Substitutions in an antibody Fv against an SRPBCC family protein

The target is an SRPBCC family protein from Actinomycetes: MIRNVHSRDLGVPAGPFVDRIQELWPPAWGRQEFDRPLGVGADGGHGPIRYHCTEYVPGSSITFEFSDRDGTHTLSASGTVLTHELIGRFALARRLQWALVIRWLHDACLEDFLDGCERAAGREPAAPARWSPWVRLVRRAFGLLMRQRQRA

The starting Fv, numbered sequentially along each chain, is: VH: QVQLVQSGGEVKKPGASVKVSCKASGYDISYNAISWVRQAPGQGLEWMGWIDAYNRKIKYAQKVQGRVSMTIDTHTSTANMELRSLRSDDTAVYYCAKILIILTVKKTYYEIDVWGQGTTVTVSS VL: DVVMTQSPLSLPVTLGQPASISCRSSQSVLNSNGNYFLSWFQQRPGQSPRRLIYKASNRASGVPDRFSGSGSGTDFTLKISRVEAEDVGVYYCMQNFQSPFTFGGGTKVEIK

The predicted pose of the binder on its target:
């Protein structure tokens, strides 16, 4: 079982930022889009990552279940702290893919997201997210692959 | 900080009515619900009902159905519970509690989060 | 109505020792998403209740990590790993799976 957690103290009440997840989602990682207004039952995701909303507590938490794999991700607030948790039960091949590639993209995406939330809260992150050379390489490779498939 | 502050204790005669108020602060009451729970002297907790400001729904416990009214005024962030036709066995501490509204595909759940300080209501002749 | 049965009714404990409180529901409180809608509350003498645990195993904000909840099926447990003097009081389980919400009868924890 994979568990990945990212948190940020926003310095202001974090609850409203849960409700604004779609608005604040970093565009560089694909816009978060759904087949209906975000709420329970909304189906969508960002880029190639597909999920649907299974639980929503207004001002407190929102939970998505992945559509094509066994796992969930939740954005939640406690006081001034915003937390994103991913839980996955992946087969061996997907665990290797996660460890080598997907985890690093996910980490970068979530840190960009949390930086955006902190800026929306009215302050600059003390240590702004920086993409590692590995993340930059994988993003370039993935972008080239997607363009090649679109032209074929 | 989330806080629920209730009105002061009251002494009532049988057959009278009582209104207990609950002022919420530190959160937006319009996205939440309020539950009322009572505790008779030396006894456990008894759920009386909830009022959901978000979905605009009310549910009363069957034991008090017909004698209780619950309201929320979102402008003043105040919930009220009125219990009519009081009996001696209505003597209790009455609590309001903040409820988190948990929306799921199949149904909505209600989770008690923060409690008020309690209001003692004594019904005696 | 879902009946919640707690045991024991009274639990004298020694400071620094573990304590365990049981709660049983008369029917399932598990929803289709795999969540148990069962909460634990602490009521210290002369105070209003305080939430300790929600969804059977999640600690509420500000609750010390010596408190933990567990369970499966219809059997649930609240554990205190090392009892402190401030833990004296009555503990209640509650199901919020369906209306009417129902509480267990309470477990009085006291220092012997």
């Amino acid at each position: 079982m994979i568990r990945n957690v990212h948190s940020r103290d926003l310095g202001v009440p974090a609850g409203p930022f849960v409700d604004r997840i779609q608005e604040l989602w970093p565009p560089a990682w694909g816009r978060q889009e759904f087949d209906r207004p975000l709420g329970v039952g909304a189906d969508g995701g960002h880029g190639p990552i597909r999920y649907h909303c299974t639980e929503y507590v207004p001002g407190s938490s929102i939970t998505f279940e992945f559509s094509d794999r066994d796992g969930t991700h939740t954005l939640s607030a406690s006081g001034t702290v915003l937390t994103h948790e991913l839980i996955g039960r992946f087969a061996l091949a997907r665990r290797l893919q996660w460890a080598l590639v997907i985890r690093w993209l996910h980490d970068a995406c979530l840190e960009d997201f949390l930086d955006g939330c902190e800026r929306a809260a009215g302050r600059e992150p003390a240590a702004p997210a920086r993409w590692s050379p590995w993340v930059r390489l994988v993003r370039r490779a993935f972008g080239l692959l997607m363009r090649q498939r679109q032209r074929a | 900080q989330v806080q629920l502050v209730q009105s002061g204790g009251e002494v009532k005669k049988p057959g009278a009515s009582v209104k207990v108020s609950c002022k919420a602060s530190g959160y937006d009451i319009s996205y939440n619900a309020i539950s009322w729970v009572r505790q008779a002297p030396g006894q456990g907790l008894e759920w009386m009902g909830w009022i959901d400001a978000y979905n605009r729904k009310i549910k009363y416990a069957q034991k008090v159905q017909g004698r209780v009214s619950m309201t929320i005024d979102t402008h003043t962030s105040t919930a009220n519970m009125e219990l009519r036709s009081l009996r001696s066995d209505d003597t209790a501490v009455y609590y309001c509690a903040k409820i988190l509204i948990i929306l799921t595909v199949k149904k909505t759940y209600y989770e008690i989060d923060v409690w008020g300080q309690g209001t003692t209501v004594t019904v005696s002749s | 109505d879902v009946v919640m049965t707690q045991s024991p009714l009274s639990l004298p404990v020694t400071l620094g020792q573990p304590a365990s409180i049981s709660c049983r529901s008369s029917q399932s409180v598990l929803n289709s998403n795999g969540n148990y809608f069962l909460s634990w509350f602490q009521q210290r003498p002369g105070q209003s209740p305080r939430r300790l645990i929600y969804k059977a195993s999640n600690r509420a904000s500000g609750v010390p990590d010596r408190f933990s909840g567990s369970g499966s099926g219809t059997d649930f447990t609240l554990k205190i790993s090392r009892v402190e003097a401030e833990d004296v009081g009555v503990y209640y389980c509650m199901q919020n799976f369906q209306s009417p919400f129902t509480f267990g009868g309470g477990t009085k924890v006291e220092i012997k």

All structures and changes in binding here are computed predictions, and none has been confirmed by measurement.

VH Tyr31, in CDR-H1, rests against target Pro58. What does Y31R do to the strength of the complex?

Result: It is predicted to strengthen it, and this variant becomes the baseline, the design on which further substitutions are made. Arginine keeps the Pro58 contact while adding a salt bridge to target Asp19 and a hydrogen bond to target Tyr56. Its long stem and charged tip probably let it combine packing with polar bonding.

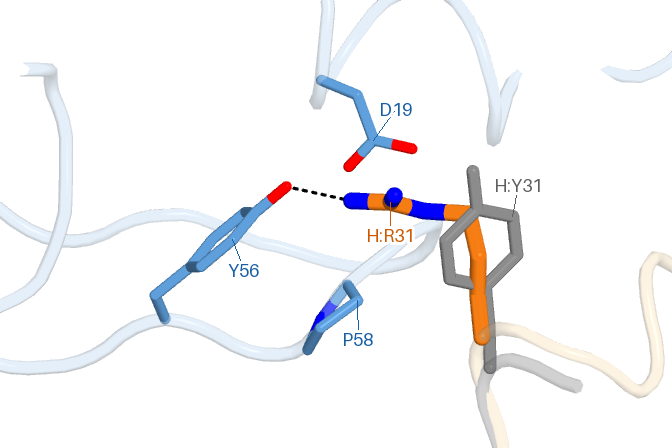
VH Y31R with target Asp19, Tyr56 and Pro58, showing the old side chain in gray, the new in orange and the target residues in blue. These views use one predicted model apiece and draw its polar contacts as dashes; the description keeps to bonds found in a majority of the models.

VH Tyr54, in CDR-H2, also lies against target Pro58, while VH Thr104, in CDR-H3, grazes target Val40, Thr54 and Glu55. Is Y54I with T104K bad news for binding?

Result: Yes, predicted binding is far worse, and the baseline stays. The variant cannot be placed reliably on the target, so no contacts explain the loss. Removing a ring from the proline or crowding CDR-H3 could each contribute.

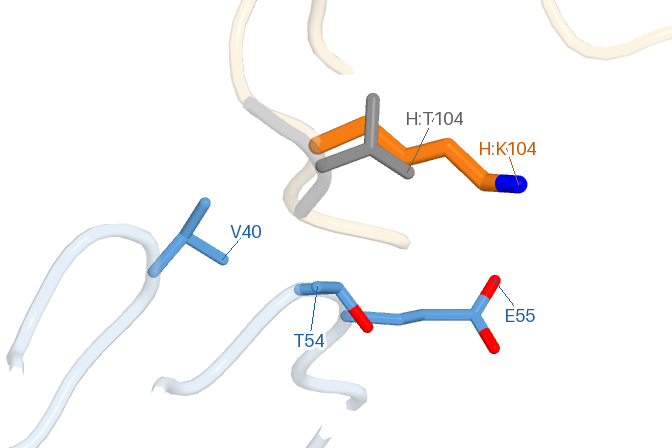
VH T104K with target Val40, Thr54 and Glu55.

In CDR-H3, VH Leu100 contacts target Val57, while VH Ile101 and Thr104 only brush the surface. VH Leu103 sits against target Tyr56 and Pro58, with a backbone-to-backbone hydrogen bond to Tyr56. Does binding get worse or better with L100V, I101T, L103Y and T104P together?

Result: Much worse, most likely, and no dependable arrangement emerges. Proline may distort the backbone next to that hydrogen bond, but the four effects cannot be separated.

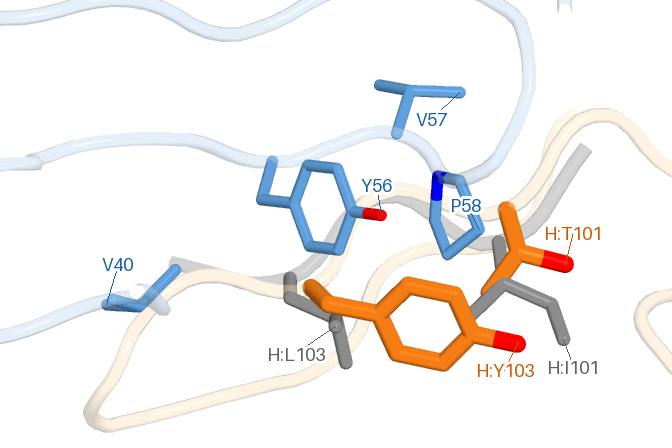
VH L103Y and I101T overlaid on the baseline pose, with target Val40, Tyr56, Val57 and Pro58.

VH Ile102 nestles against target Glu55 and Val57, and VL Lys55, in CDR-L2, forms a salt bridge with that glutamate. Do VH I102H and VL K55Y disrupt association?

Result: Yes, association is predicted to suffer badly, leaving the binding geometry uncertain. The pair makes a hydrophobic contact more polar and removes a complementary charge, and either might be costly.

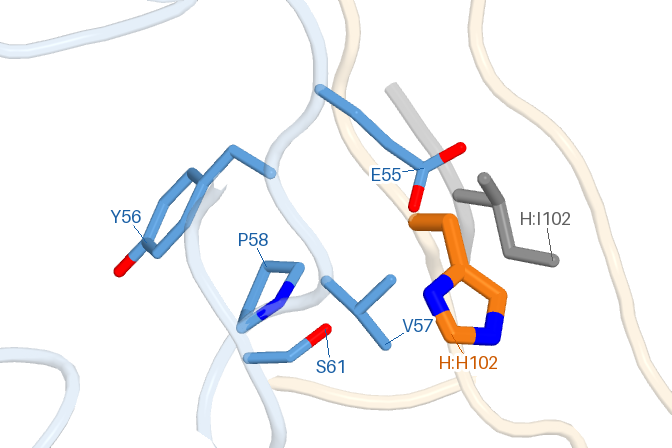
VH I102H overlaid on the baseline pose, with target Glu55, Tyr56, Val57 and Pro58.

VH Arg31 bonds to target Asp19 and Tyr56, and shares target Pro58 with VH Tyr54. What do R31K and Y54W do to the strength of the complex?

Result: Nothing notable is predicted, so neither is kept. Lysine retains the salt bridge and lies against Asp19 and Pro58, but loses the Tyr56 hydrogen bond. Tryptophan still covers Pro58. Conserving a positive charge and an aromatic face seems sufficient here, although opposing effects could be cancelling.

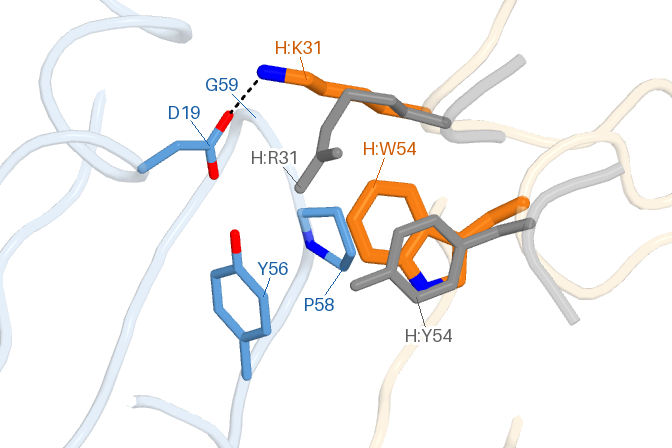
VH R31K and Y54W with target Asp19, Tyr56, Pro58 and Gly59.

VL Asn35, in CDR-L1, makes only glancing contact with target Glu55. Is N35Y bad news for binding?

Result: Yes, computed binding is weaker, and asparagine stays. Tyrosine makes the same marginal contact despite its extra bulk, so the contacts do not explain the decline.

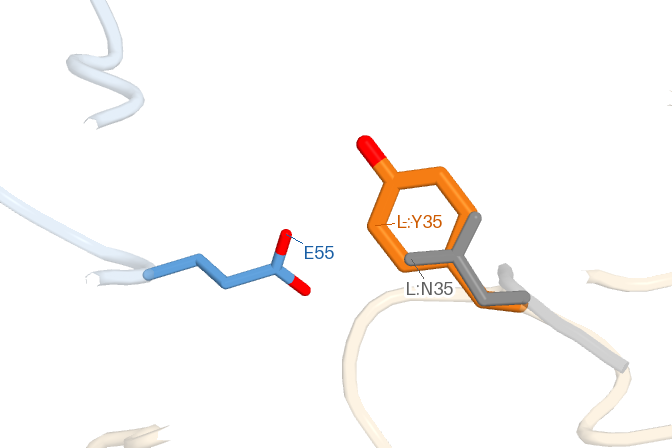
VL N35Y with target Glu55.

VH Asn32 has no lasting target contact, whereas VH Leu103 lies along target Tyr56 and Pro58. Does binding get worse or better with N32Y and L103I?

Result: Better, according to the prediction, and this is the new baseline. VH Tyr32 hydrogen-bonds to the backbone of target Gly59. VH Ile103 keeps leucine's contacts, including the backbone bond, and also meets target Val40. Elsewhere, VH Thr104 settles against target Glu55, while VH Leu100 loses its packing on target Val57 and VL Lys55 loses its salt bridge. Tyrosine's reach or isoleucine's branched shape may favor a slightly different fit, but neither is tested alone.

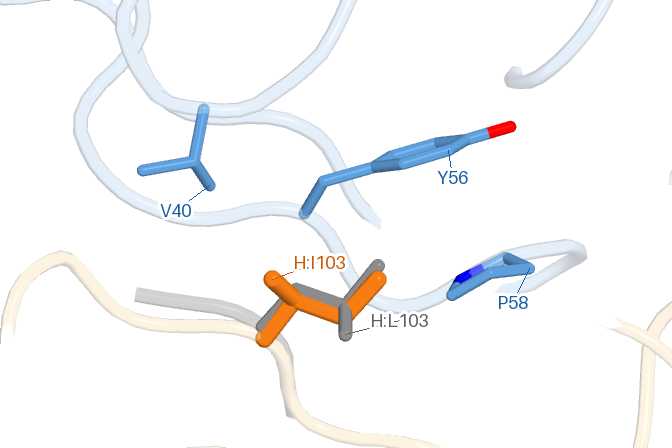
VH L103I with target Val40, Tyr56 and Pro58.

VH Arg31 still bonds to target Asp19 and Tyr56, and VH Ile101 skims target Tyr56, Val57 and Pro58. Do R31K and I101L disrupt association?

Result: Yes, modelled association weakens, and the baseline stands. Leucine remains peripheral, and lysine now only grazes target Asp19 and Pro58, although VH Tyr32 gains packing against the proline. Losing arginine's polar bonds is a plausible cause. Lysine keeps the salt bridge in the earlier variant with Y54W, so its usefulness appears to depend on its surroundings.

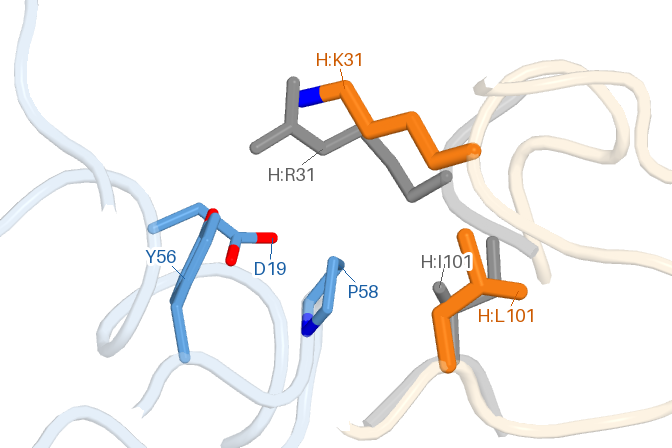
VH R31K and I101L with target Asp19, Tyr56 and Pro58.

VH Tyr54, Ile102 and Ile103 together cover target Val40 and the stretch from Glu55 to Pro58, with VH Ile101 at the fringe. What do Y54W, I101Y, I102Y and I103Y do to the strength of the complex?

Result: They are expected to weaken it greatly, and the model offers no trustworthy placement. Since Y54W is tolerated alongside R31K, suspicion falls on the three consecutive tyrosines, which may be too bulky to lie along the target strand.

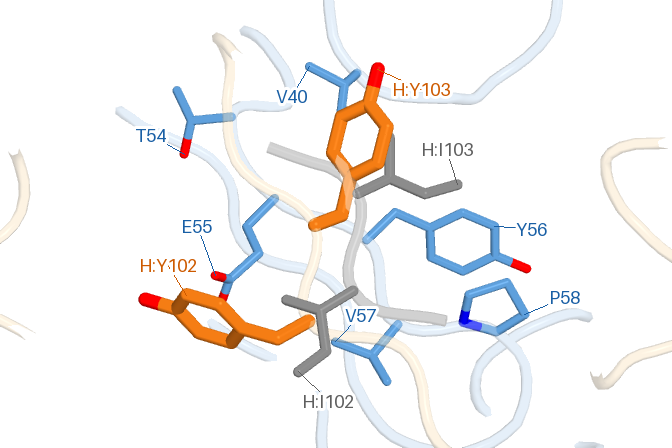
VH I103Y and I102Y overlaid on the baseline pose, with target Val40 and Thr54 through Pro58.

VH Ile101 lightly touches target Tyr56 through Pro58, and VH Thr104 leans on target Glu55. Is I101F with T104W bad news for binding?

Result: Yes, predicted binding falls sharply, with no reliable structure to inspect. Two large rings may keep CDR-H3 from seating closely.

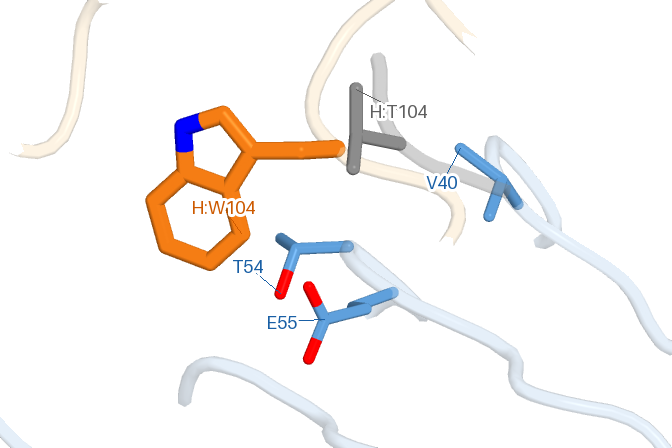
VH T104W overlaid on the baseline pose, with target Val40, Thr54 and Glu55.

VH I101V removes one carbon from the side chain skimming target Tyr56 through Pro58. Does binding get worse or better?

Result: Most likely neither, and isoleucine stays. Valine makes the same faint contacts, suggesting that the extra carbon contributes little.

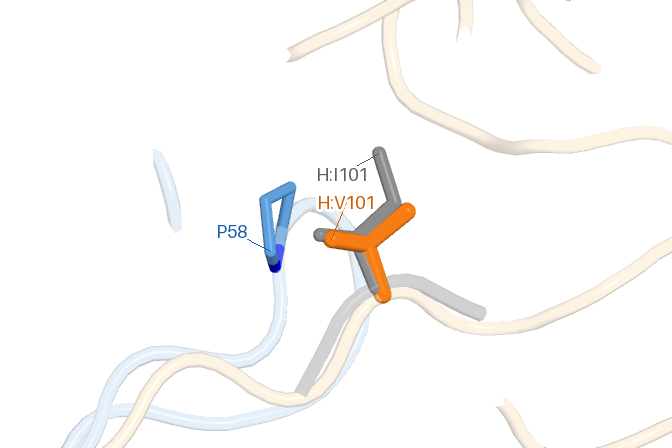
VH I101V with target Pro58.

VH Asn55 and Ile99 and VL Asn33 and Ser99 have no persistent target contacts in the baseline, although VL Asn33 hydrogen-bonds to the backbone of target Thr54 in the starting design. Do VH N55Q and I99M with VL N33K and S99T disrupt association?

Result: No, association is predicted to improve, and all four enter the baseline. VL Lys33 forms a salt bridge with target Glu55, giving it the kind of partner VL Lys55 once provided. This is the likeliest explanation, though the other three, which still lack stable contacts, could help indirectly.

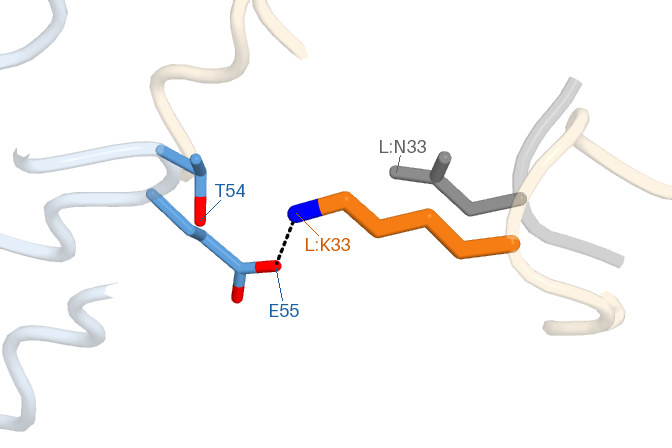
VL N33K with target Thr54 and Glu55.

VH Tyr32 now only brushes target Pro58 and Gly59. VH Tyr54 contacts target Pro58, VH Ile103 engages target Val40, Tyr56 and Pro58, and VH Thr104 meets target Glu55. What do Y32H, Y54S, I103V and T104R do to the strength of the complex?

Result: They weaken it greatly in the prediction, and none is kept. The bound arrangement is uncertain, but smaller side chains may strip away packing around Pro58, and arginine may not fit where threonine does.

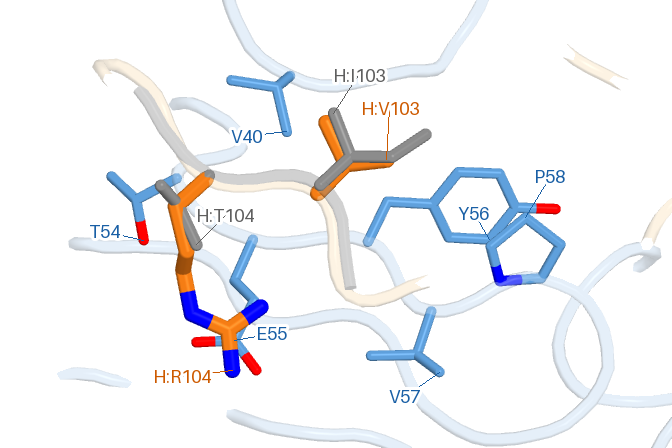
VH I103V and T104R overlaid on the baseline pose, with target Val40 and Thr54 through Pro58.

VH Arg31 and VL Lys33 form salt bridges with target Asp19 and Glu55, respectively. VH Ile102 rests on target Glu55 and Val57, and VH Leu100 grazes target Val57 and Ser60. Are VH R31N, L100R and I102L with VL K33F bad news for binding?

Result: Yes, computed binding is far weaker. VH Arg100 packs against target Val57 and hydrogen-bonds to Ser60, but VH Asn31 meets only target Pro58, VH Leu102 meets only target Val57, and VL Phe33 finds no steady partner. Losing both salt bridges probably outweighs the gains.

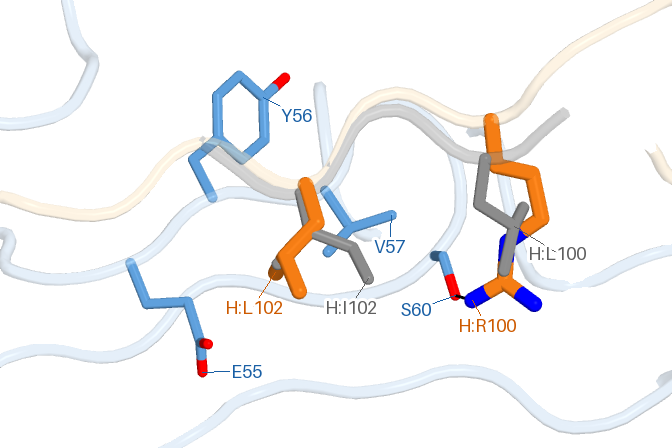
VH I102L and L100R with target Glu55, Tyr56, Val57 and Ser60.

The best design carries VH Y31R, N32Y, N55Q, I99M and L103I with VL N33K and S99T, and is predicted to bind far better than the start: VH: QVQLVQSGGEVKKPGASVKVSCKASGYDISRYAISWVRQAPGQGLEWMGWIDAYQRKIKYAQKVQGRVSMTIDTHTSTANMELRSLRSDDTAVYYCAKMLIIITVKKTYYEIDVWGQGTTVTVSS VL: DVVMTQSPLSLPVTLGQPASISCRSSQSVLNSKGNYFLSWFQQRPGQSPRRLIYKASNRASGVPDRFSGSGSGTDFTLKISRVEAEDVGVYYCMQNFQTPFTFGGGTKVEIK

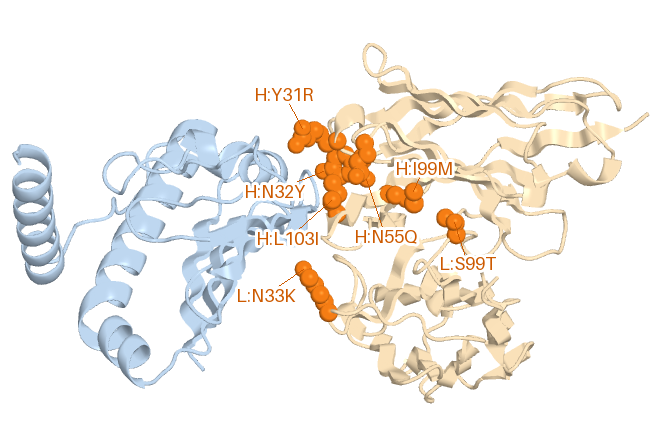
The final complex, with the target in pale blue, the binder in pale orange and the substituted side chains as orange spheres.

For this target, the predictions favor close packing along its Thr54 to Pro58 stretch, flanked by positive charges. Arginine at VH 31 pairs with target Asp19 and is the only gain shown in isolation, while lysine at VL 33 pairs with target Glu55. An aromatic ring at VH 54 suits target Pro58. In CDR-H3, the compact, branched VH Ile102, Ile103, Thr104 and Val105 follow the target strand, with a backbone hydrogen bond from VH Ile103 to target Tyr56.

The predictions disfavor removing both charges, loading CDR-H3 with aromatic rings or placing tyrosine at VL 35. Every variant replacing VH Ile102 or Thr104 also fares far worse, though always alongside other substitutions, so keeping both is the cautious choice.